# Fitting a minibinder to ribosomal protein bL21

A phenylalanine just after the start of the chain marks this site on bL21, a protein of the bacterial large ribosomal subunit. Around it lie strands rich in nonpolar side chains, bordered by loops. Every structure and binding effect described here, however plausible, is a prediction and was not measured.

Target sequence: MFAIIETGGKQIKVEEGQEIFVEKLDVNEGDTFTFDKVLFVGGDSVKVGAPTVEGATVTATVNKQGRGKKITVFTYKRRKNSKRKKGHRQPYTKLTIDKINA

Starting binder, 89 residues: SLYARAMALLTRILESFDSRIHSITLTVMRAAQRMKRTGDVRALLRTARNGRRDFRRYFASPEADVSERDKRRVMRLIDEAIRVIREAQ

The predicted pose of the binder on its target:
Amino acid sequence: MFAIIETGGKQIKVEEGQEIFVEKLDVNEGDTFTFDKVLFVGGDSVKVGAPTVEGATVTATVNKQGRGKKITVFTYKRRKNSKRKKGHRQPYTKLTIDKINA
Amino acid sequence: SLYARAMALLTRILESFDSRIHSITLTVMRAAQRMKRTGDVRALLRTARNGRRDFRRYFASPEADVSERDKRRVMRLIDEAIRVIREAQ
């Protein structure tokens, strides 16, 4: 089972137990956070949001607040005509997906 | 059913990790959901064809950080979805 959530203006695919990196959230390390903008739930039963799946949430545990490390990793994956300066640091929040509530 | 067959193919497109691919795919999925409710297969077909065009445009752009293998996979899957929808008319 997986879901697609919207956070930071991006549609991010998530699975239970997965670590994800998102645009900085106003949260503390160790907090439980709930994503309430679930756009899609896939698996045995499919639910498509219009635009969100009503009643669906994704709960996660905040691992870390940081800057630049995983944004650099994402852009390290083959960017066409990359002119990005090394050292640009985008704030991020690292989370572990605990449960998809659908 | 048409809904089930179309959704299975569209769901396989979501194996990508690209946010733009997800956004385009979700638009087609919403049309499939509406078709399930309304029976309007022609509207679904139109939306799926628009999605295919949007994939091609995106993959041709410098913004696309998508492997050639994944581009081919996405195009095959949307083409198959369109074929399934067209045959159901």
């Amino acid at each position: 089972m997986f879901a697609i959530i919207e956070t930071g203006g991006k549609q991010i695919k998530v699975e239970e137990g997965q670590e994800i990196f998102v645009e900085k959230l106003d949260v503390n390390e160790g907090d439980t956070f709930t994503f309430d903008k679930v756009l899609f739930v896939g698996g045995d039963s499919v639910k498509v949001g219009a635009p969100t799946v009503e009643g669906a949430t994704v709960t996660a545990t905040v691992n870390k607040q940081g800057r630049g490390k995983k944004i650099t990793v994402f852009t390290y994956k083959r960017r066409k005509n990359s002119k990005r300066k090394k050292g640009h640091r985008q704030p991020y929040t690292k989370l572990t997906i605990d449960k998809i509530n659908a | 059913s048409l809904y089930a067959r179309a959704m299975a193919l569209l769901t396989r497109i979501l194996e990508s990790f690209d946010s733009r691919i997800h956004s385009i795919t979700l638009t087609v999925m919403r049309a499939a959901q509406r078709m399930k409710r309304t029976g309007d297969v022609r509207a679904l077909l139109r939306t799926a064809r628009n999605g295919r065009r949007d994939f091609r445009r995106y993959f041709a752009s410098p913004e696309a950080d998508v492997s050639e293998r994944d581009k081919r996979r996405v195009m095959r899957l949307i083409d198959e979805a369109i074929r399934v929808i067209r045959e159901a008319q």

The starting binder used its first two helices. Its Leu14 sat against target Phe2, Ile4 and Phe40, and its Leu26 against target Leu39 and Phe40. Binder Ser19, His22, Arg30 and Gln33 made hydrogen bonds to the target's backbone. Each design below was built on the best so far, called the reference, and compared with it. All changes are to the binder.

1. After Glu15→Arg, the predicted affinity was about the same. This first-helix position only brushed target Lys13 with either charge, which may explain the indifference. Binder Gln33 lost its packing against target Val48, and the starting design remained the reference.

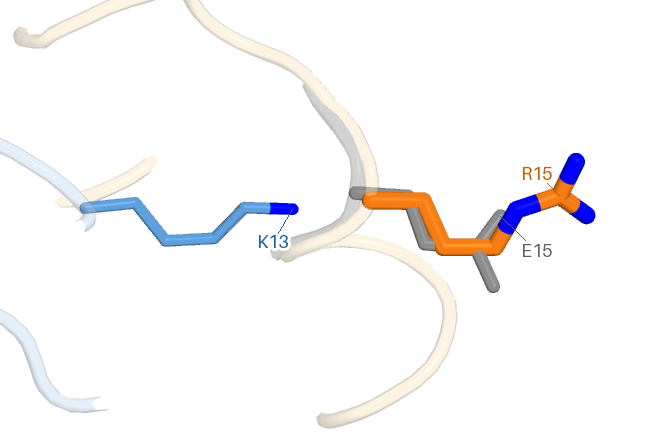
Glu15→Arg beside target Lys13, with the old side chain gray, the new one orange and target residues blue, as in all the close-ups. Each close-up shows one of several predicted models, with close polar atoms joined by dashes; only those that persist from model to model count as bonds in the text.

2. According to the structural model, Met7→Gln + Leu14→Ile + Arg30→Gln + Ala64→Lys sharply decreased binding, and the binder could not be placed reliably. Met7 had covered target Val48, Leu14 had filled the nonpolar patch, and Arg30 had bonded to the backbone of target Gly49. Disturbing any of these could have been responsible, whereas Ala64 had no lasting contact.

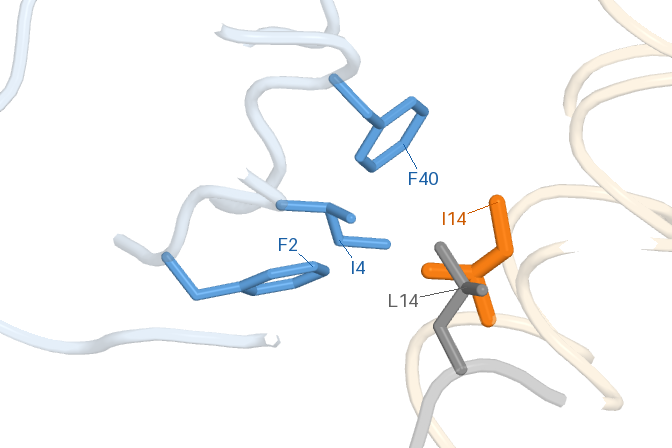
Leu14→Ile with target Phe2, Ile4 and Phe40.

3. The predicted binding call for Asp65→Ser was essentially no change. Neither side chain at this loop position kept in touch with the target, so removing the charge probably had little to act on. The reference stood.

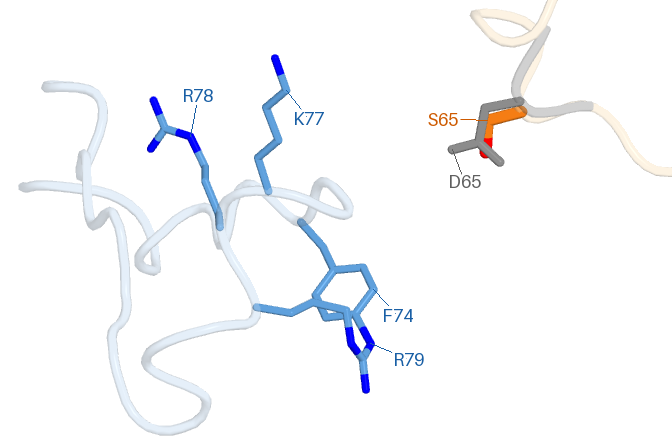
Asp65→Ser with target Phe74, Lys77, Arg78 and Arg79.

4. Basically, Tyr3→Phe + Glu15→Ile + Leu26→Ala + Pro62→Lys pushed predicted binding far downward, leaving no trustworthy pose. Leu26 is the leading suspect, because alanine is too short to cover target Leu39 and Phe40 as leucine had. The other positions had touched the target lightly at most, though no change was tested separately.

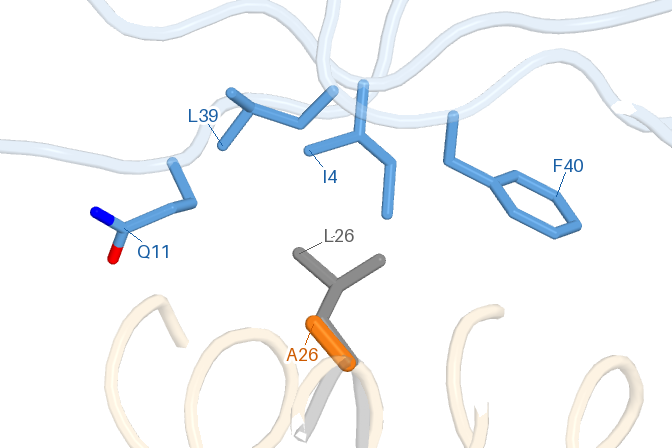
Leu26→Ala, laid onto the earlier design's pose, with target Ile4, Gln11, Leu39 and Phe40.

5. With Arg30→Lys in place, modelled binding was weaker than for the reference, and the pose became uncertain. From the second helix, arginine had hydrogen-bonded to the backbone of target Gly49. Lysine keeps the charge but is shorter and lacks the flat guanidinium group, so reach and bonding geometry seemed to matter.

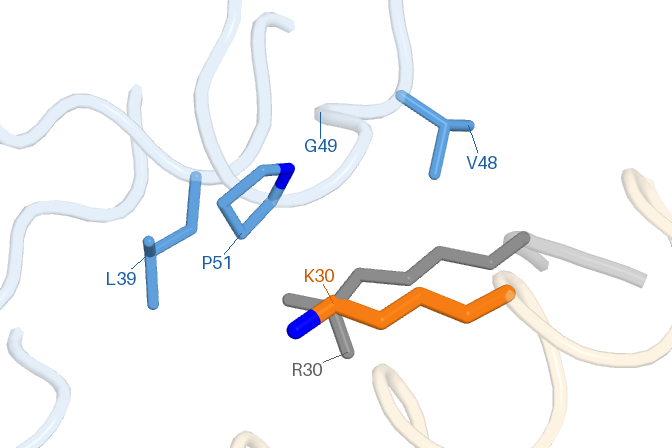
Arg30→Lys with target Leu39, Val48, Gly49 and Pro51.

6. After Arg30→Met, the predicted affinity was much lower, again without a dependable pose. Methionine is long and flexible but cannot donate a side-chain hydrogen bond to target Gly49. Its larger loss suggests that lysine had preserved part of arginine's polar role.

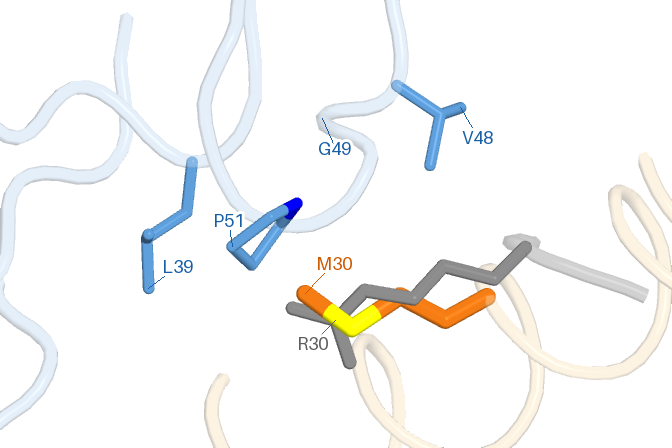
Arg30→Met with target Leu39, Val48, Gly49 and Pro51.

7. According to the structural model, Asp65→Lys left binding largely unaffected. Even with its charge reversed and basic target residues nearby, this loop position made no persistent contact. The starting design was still the reference.

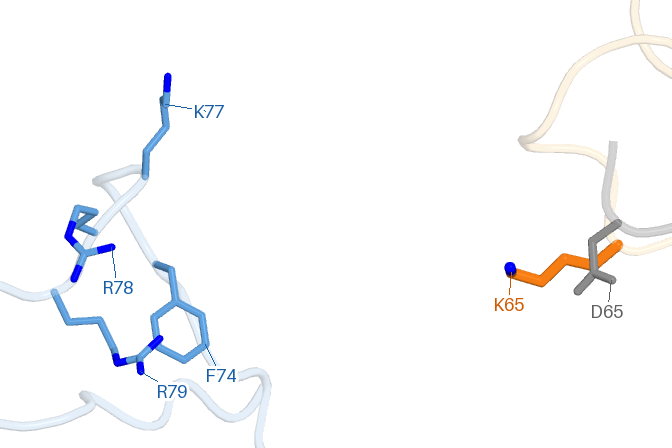
Asp65→Lys with target Phe74, Lys77, Arg78 and Arg79.

8. The computed binding call for Tyr3→Lys + Met29→Asp + Ser61→Asp + Ala64→Ser was a large loss, with no reliable placement. Met29 had rested on target Phe40 and Val48, and burying a carboxylate against such greasy side chains is usually costly. That is a plausible cause, although Tyr3, which had grazed target Val48, and the two loop positions changed as well.

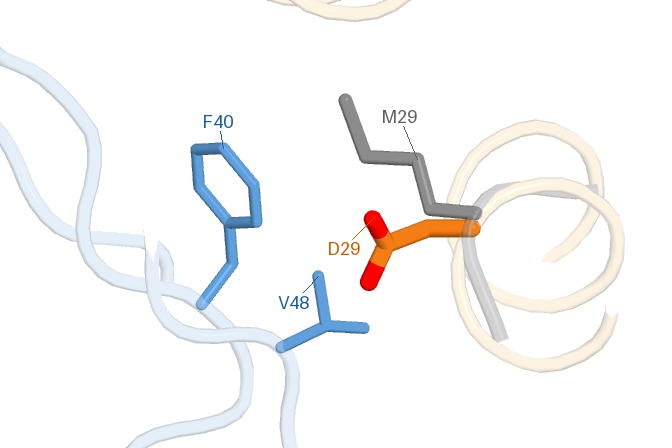
Met29→Asp, laid onto the earlier design's pose, with target Phe40 and Val48.

9. Basically, Ser23→Arg pushed predicted binding strongly upward. The small serine in the second helix had hardly reached target Gln11, while arginine lay against it. The longer side chain probably added contact surface at the polar edge of the site. This design became the reference.

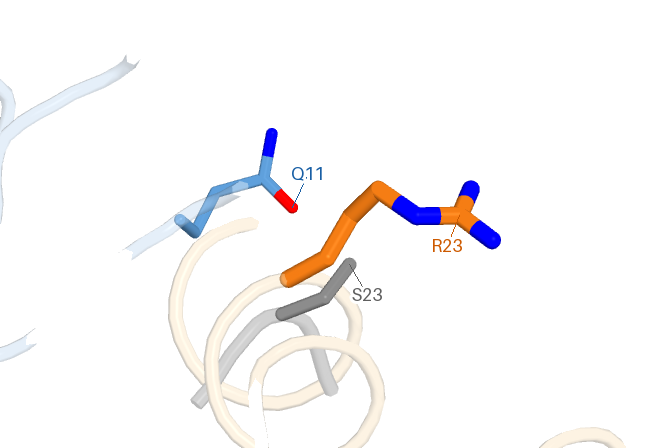
Ser23→Arg with target Gln11.

10. With Phe17→Asn in place, modelled binding was stronger than for the reference. The phenylalanine, in the loop between the first two helices, had made no stable contact. Asparagine brushed target Lys13, and binder Thr11 settled back against target Phe2. A polar residue may suit this turn better, but such modest contacts do not fully explain the gain. The change was carried forward.

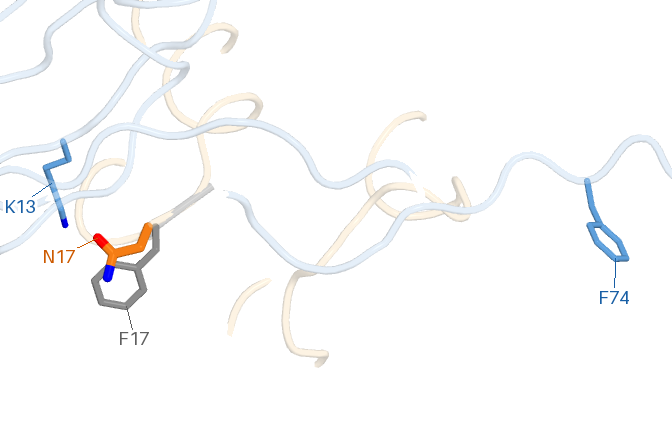
Phe17→Asn with target Lys13 and Phe74.

11. After Thr11→Tyr + Arg23→Gln + Leu26→Tyr + Gln33→Ser, the predicted affinity was far lower and the pose unresolved. Bulky rings may have crowded the spaces where Thr11 met target Phe2 and Leu26 met target Ile4, Leu39 and Phe40. The design also gave up the arginine beside target Gln11, so the blame could not be assigned.

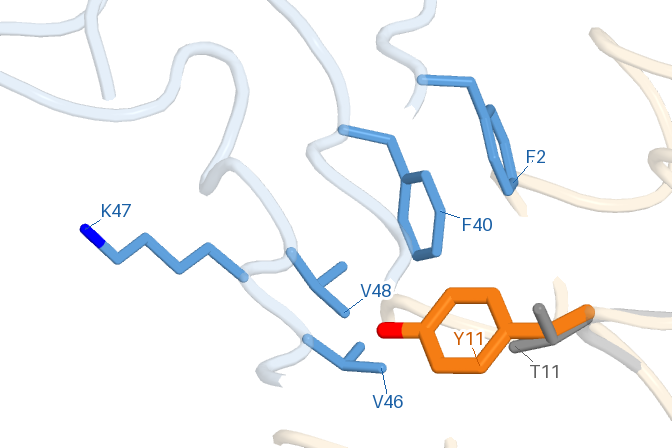
Thr11→Tyr, laid onto the earlier design's pose, with target Phe2, Phe40, Val46, Lys47 and Val48.

12. According to the structural model, Glu87→Ala left binding about where it was. The position lay in the fourth helix, away from the target with either side chain. The change was not kept.

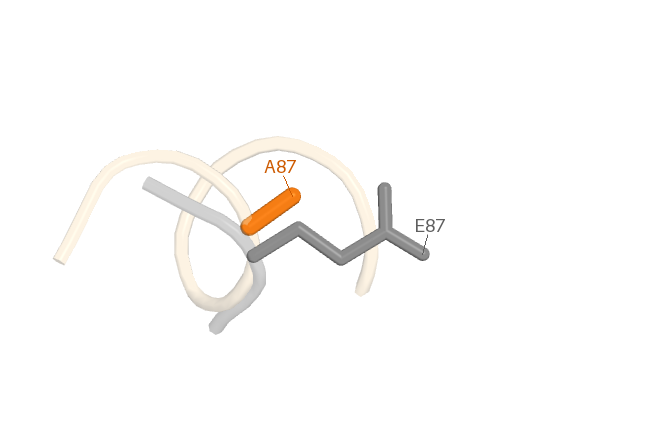
Glu87→Ala, with no target residue close enough to be drawn.

13. The predicted binding call for Leu14→Gln + Glu15→Met + Met29→Val + Arg30→Gln was a heavy loss, and no convincing pose emerged. Glutamine put a polar amide where Leu14 had met target Phe2, Ile4 and Phe40, a likely mismatch. Losing Met29 beside target Phe40, or Arg30, which in this reference only skimmed target Val48 and Gly49, may have contributed.

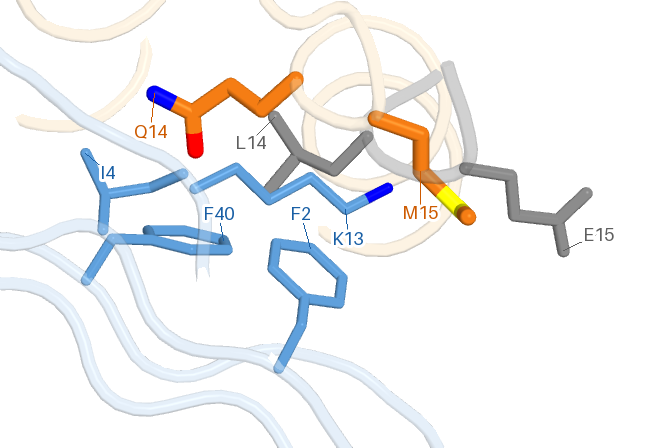
Leu14→Gln + Glu15→Met with target Phe2, Ile4, Lys13 and Phe40.

14. Basically, Tyr3→Phe + Leu14→Ala + Asn17→Asp + Gln33→Ala pushed modelled binding steeply downward. Ala14 lost leucine's contacts with target Phe2 and Phe40 and only grazed Ile4 and Lys13, making an underfilled patch the likeliest cause. Phe3 and Asp17 touched the target lightly. Ala33 nestled against target Val48 and Arg30 bonded to the backbone of target Pro51, but these did not compensate.

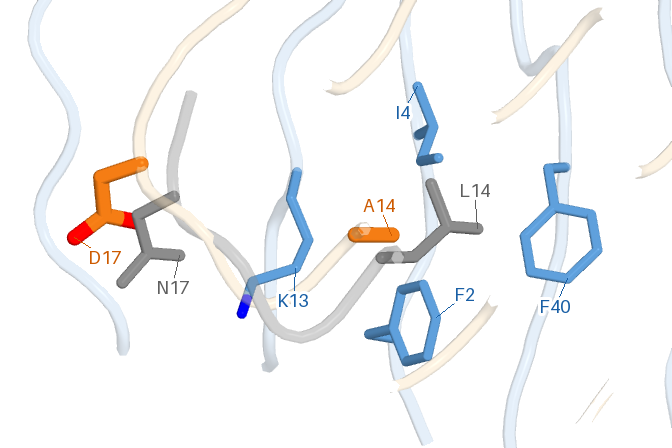
Leu14→Ala + Asn17→Asp with target Phe2, Ile4, Lys13 and Phe40.

15. With Ala6→Val + Glu15→Arg + His22→Leu + Met29→Ala in place, predicted binding was stronger than for the reference. Leu22 gave up histidine's hydrogen bond to the target Gln11 backbone and lay against target Ile4, Gln11 and Ile12. Arg15 leaned on target Phe2, while the backbone bonds from binder positions 14 and 15 to target Lys13 disappeared. Ala29 let go of target Phe40, and Val6 made no steady contact. Better nonpolar packing may explain the gain, but no single change can claim it, and Glu15→Arg alone had been neutral in the starting design. All four were carried forward.

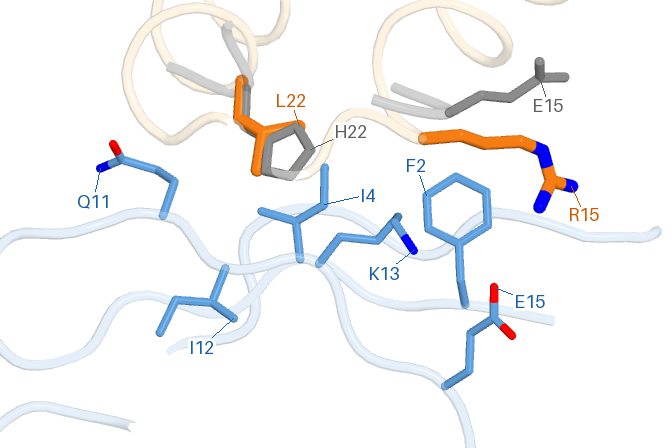
His22→Leu + Glu15→Arg in the binder, with the target's Phe2, Ile4, Gln11, Ile12, Lys13 and Glu15.

16. After Ser16→Glu + Arg23→Glu + Arg30→Gly + Gln33→Asn, the computed affinity was much lower, and the binder shifted. Glycine lost arginine's bond to target Gly49 and its contact with Pro51, and may also have loosened the helix. Binder Arg15 left target Phe2 for a backbone bond to Lys13. Glu23 and Asn33 still met target Gln11 and Val48, respectively, so the clearest loss was at position 30.

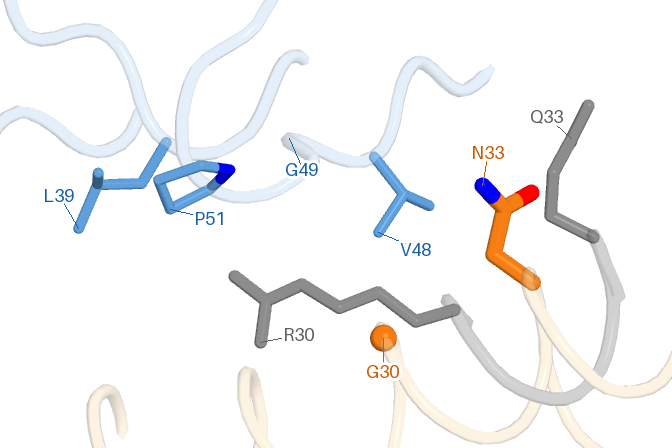
Arg30→Gly + Gln33→Asn with target Leu39, Val48, Gly49 and Pro51.

17. According to the structural model, Asn17→Trp + Leu22→Asn + Leu26→Ile + Gln33→Val greatly decreased binding. Asn22 restored a hydrogen bond to the target Gln11 backbone but lost leucine's packing against Gln11 and Ile12. Trp17 found no lasting partner, and Arg15 again left target Phe2. Ile26 and Val33 kept their predecessors' partners, so the trouble may have lain at position 22 or in the loop.

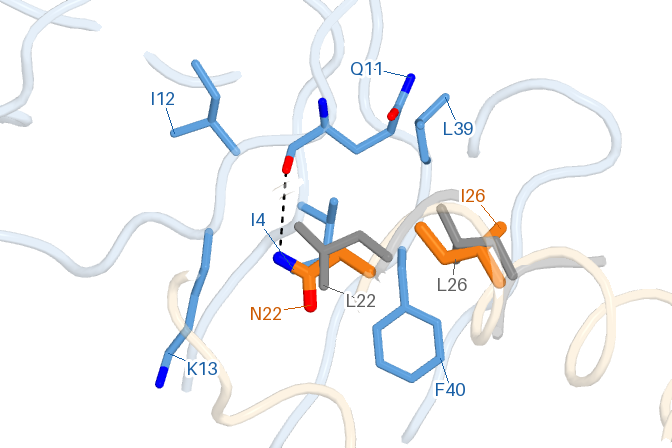
Leu26→Ile + Leu22→Asn with target Ile4, Gln11, Ile12, Lys13, Leu39 and Phe40.

Design 15 was the best overall, with a confidently modelled interface and predicted binding far stronger than at the start. It carried Ala6→Val + Glu15→Arg + Phe17→Asn + His22→Leu + Ser23→Arg + Met29→Ala.

Final binder: SLYARVMALLTRILRSNDSRILRITLTVARAAQRMKRTGDVRALLRTARNGRRDFRRYFASPEADVSERDKRRVMRLIDEAIRVIREAQ

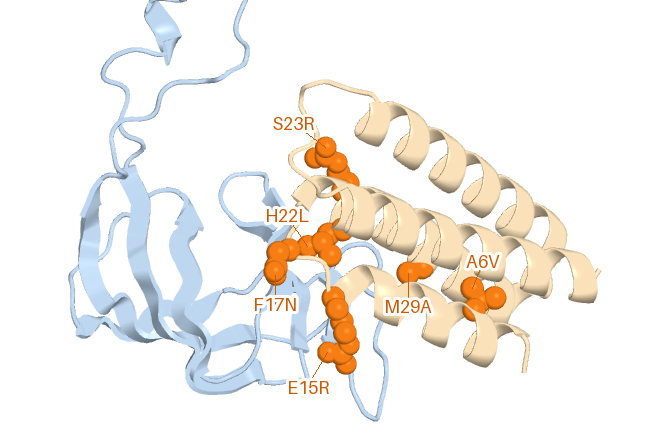
The whole final complex, with the target pale blue, the binder pale orange and side chains that differ from the start as orange spheres.

For this target, the predictions favor a nonpolar center with long or polar side chains around it. Binder leucines at 14, 22 and 26 together covered target Phe2, Ile4, Ile12, Leu39 and Phe40. Binder Thr11 and Arg15 flanked target Phe2, while Met7 and Gln33 met target Val48. At the edges, the predictions favor arginine at 23 against target Gln11, arginine at 30 reaching target Gly49 and Pro51, and asparagine over phenylalanine at 17. Binder Ser19 kept its hydrogen bonds to target Gln11 in the final design.

The predictions argue against replacing Arg30, even with lysine. With less certainty, since these changes came in groups, they also disfavor shrinking the central leucines, crowding them with aromatic rings, or putting polar or charged groups against the nonpolar patch. Changes at binder positions 65 and 87 made little predicted difference.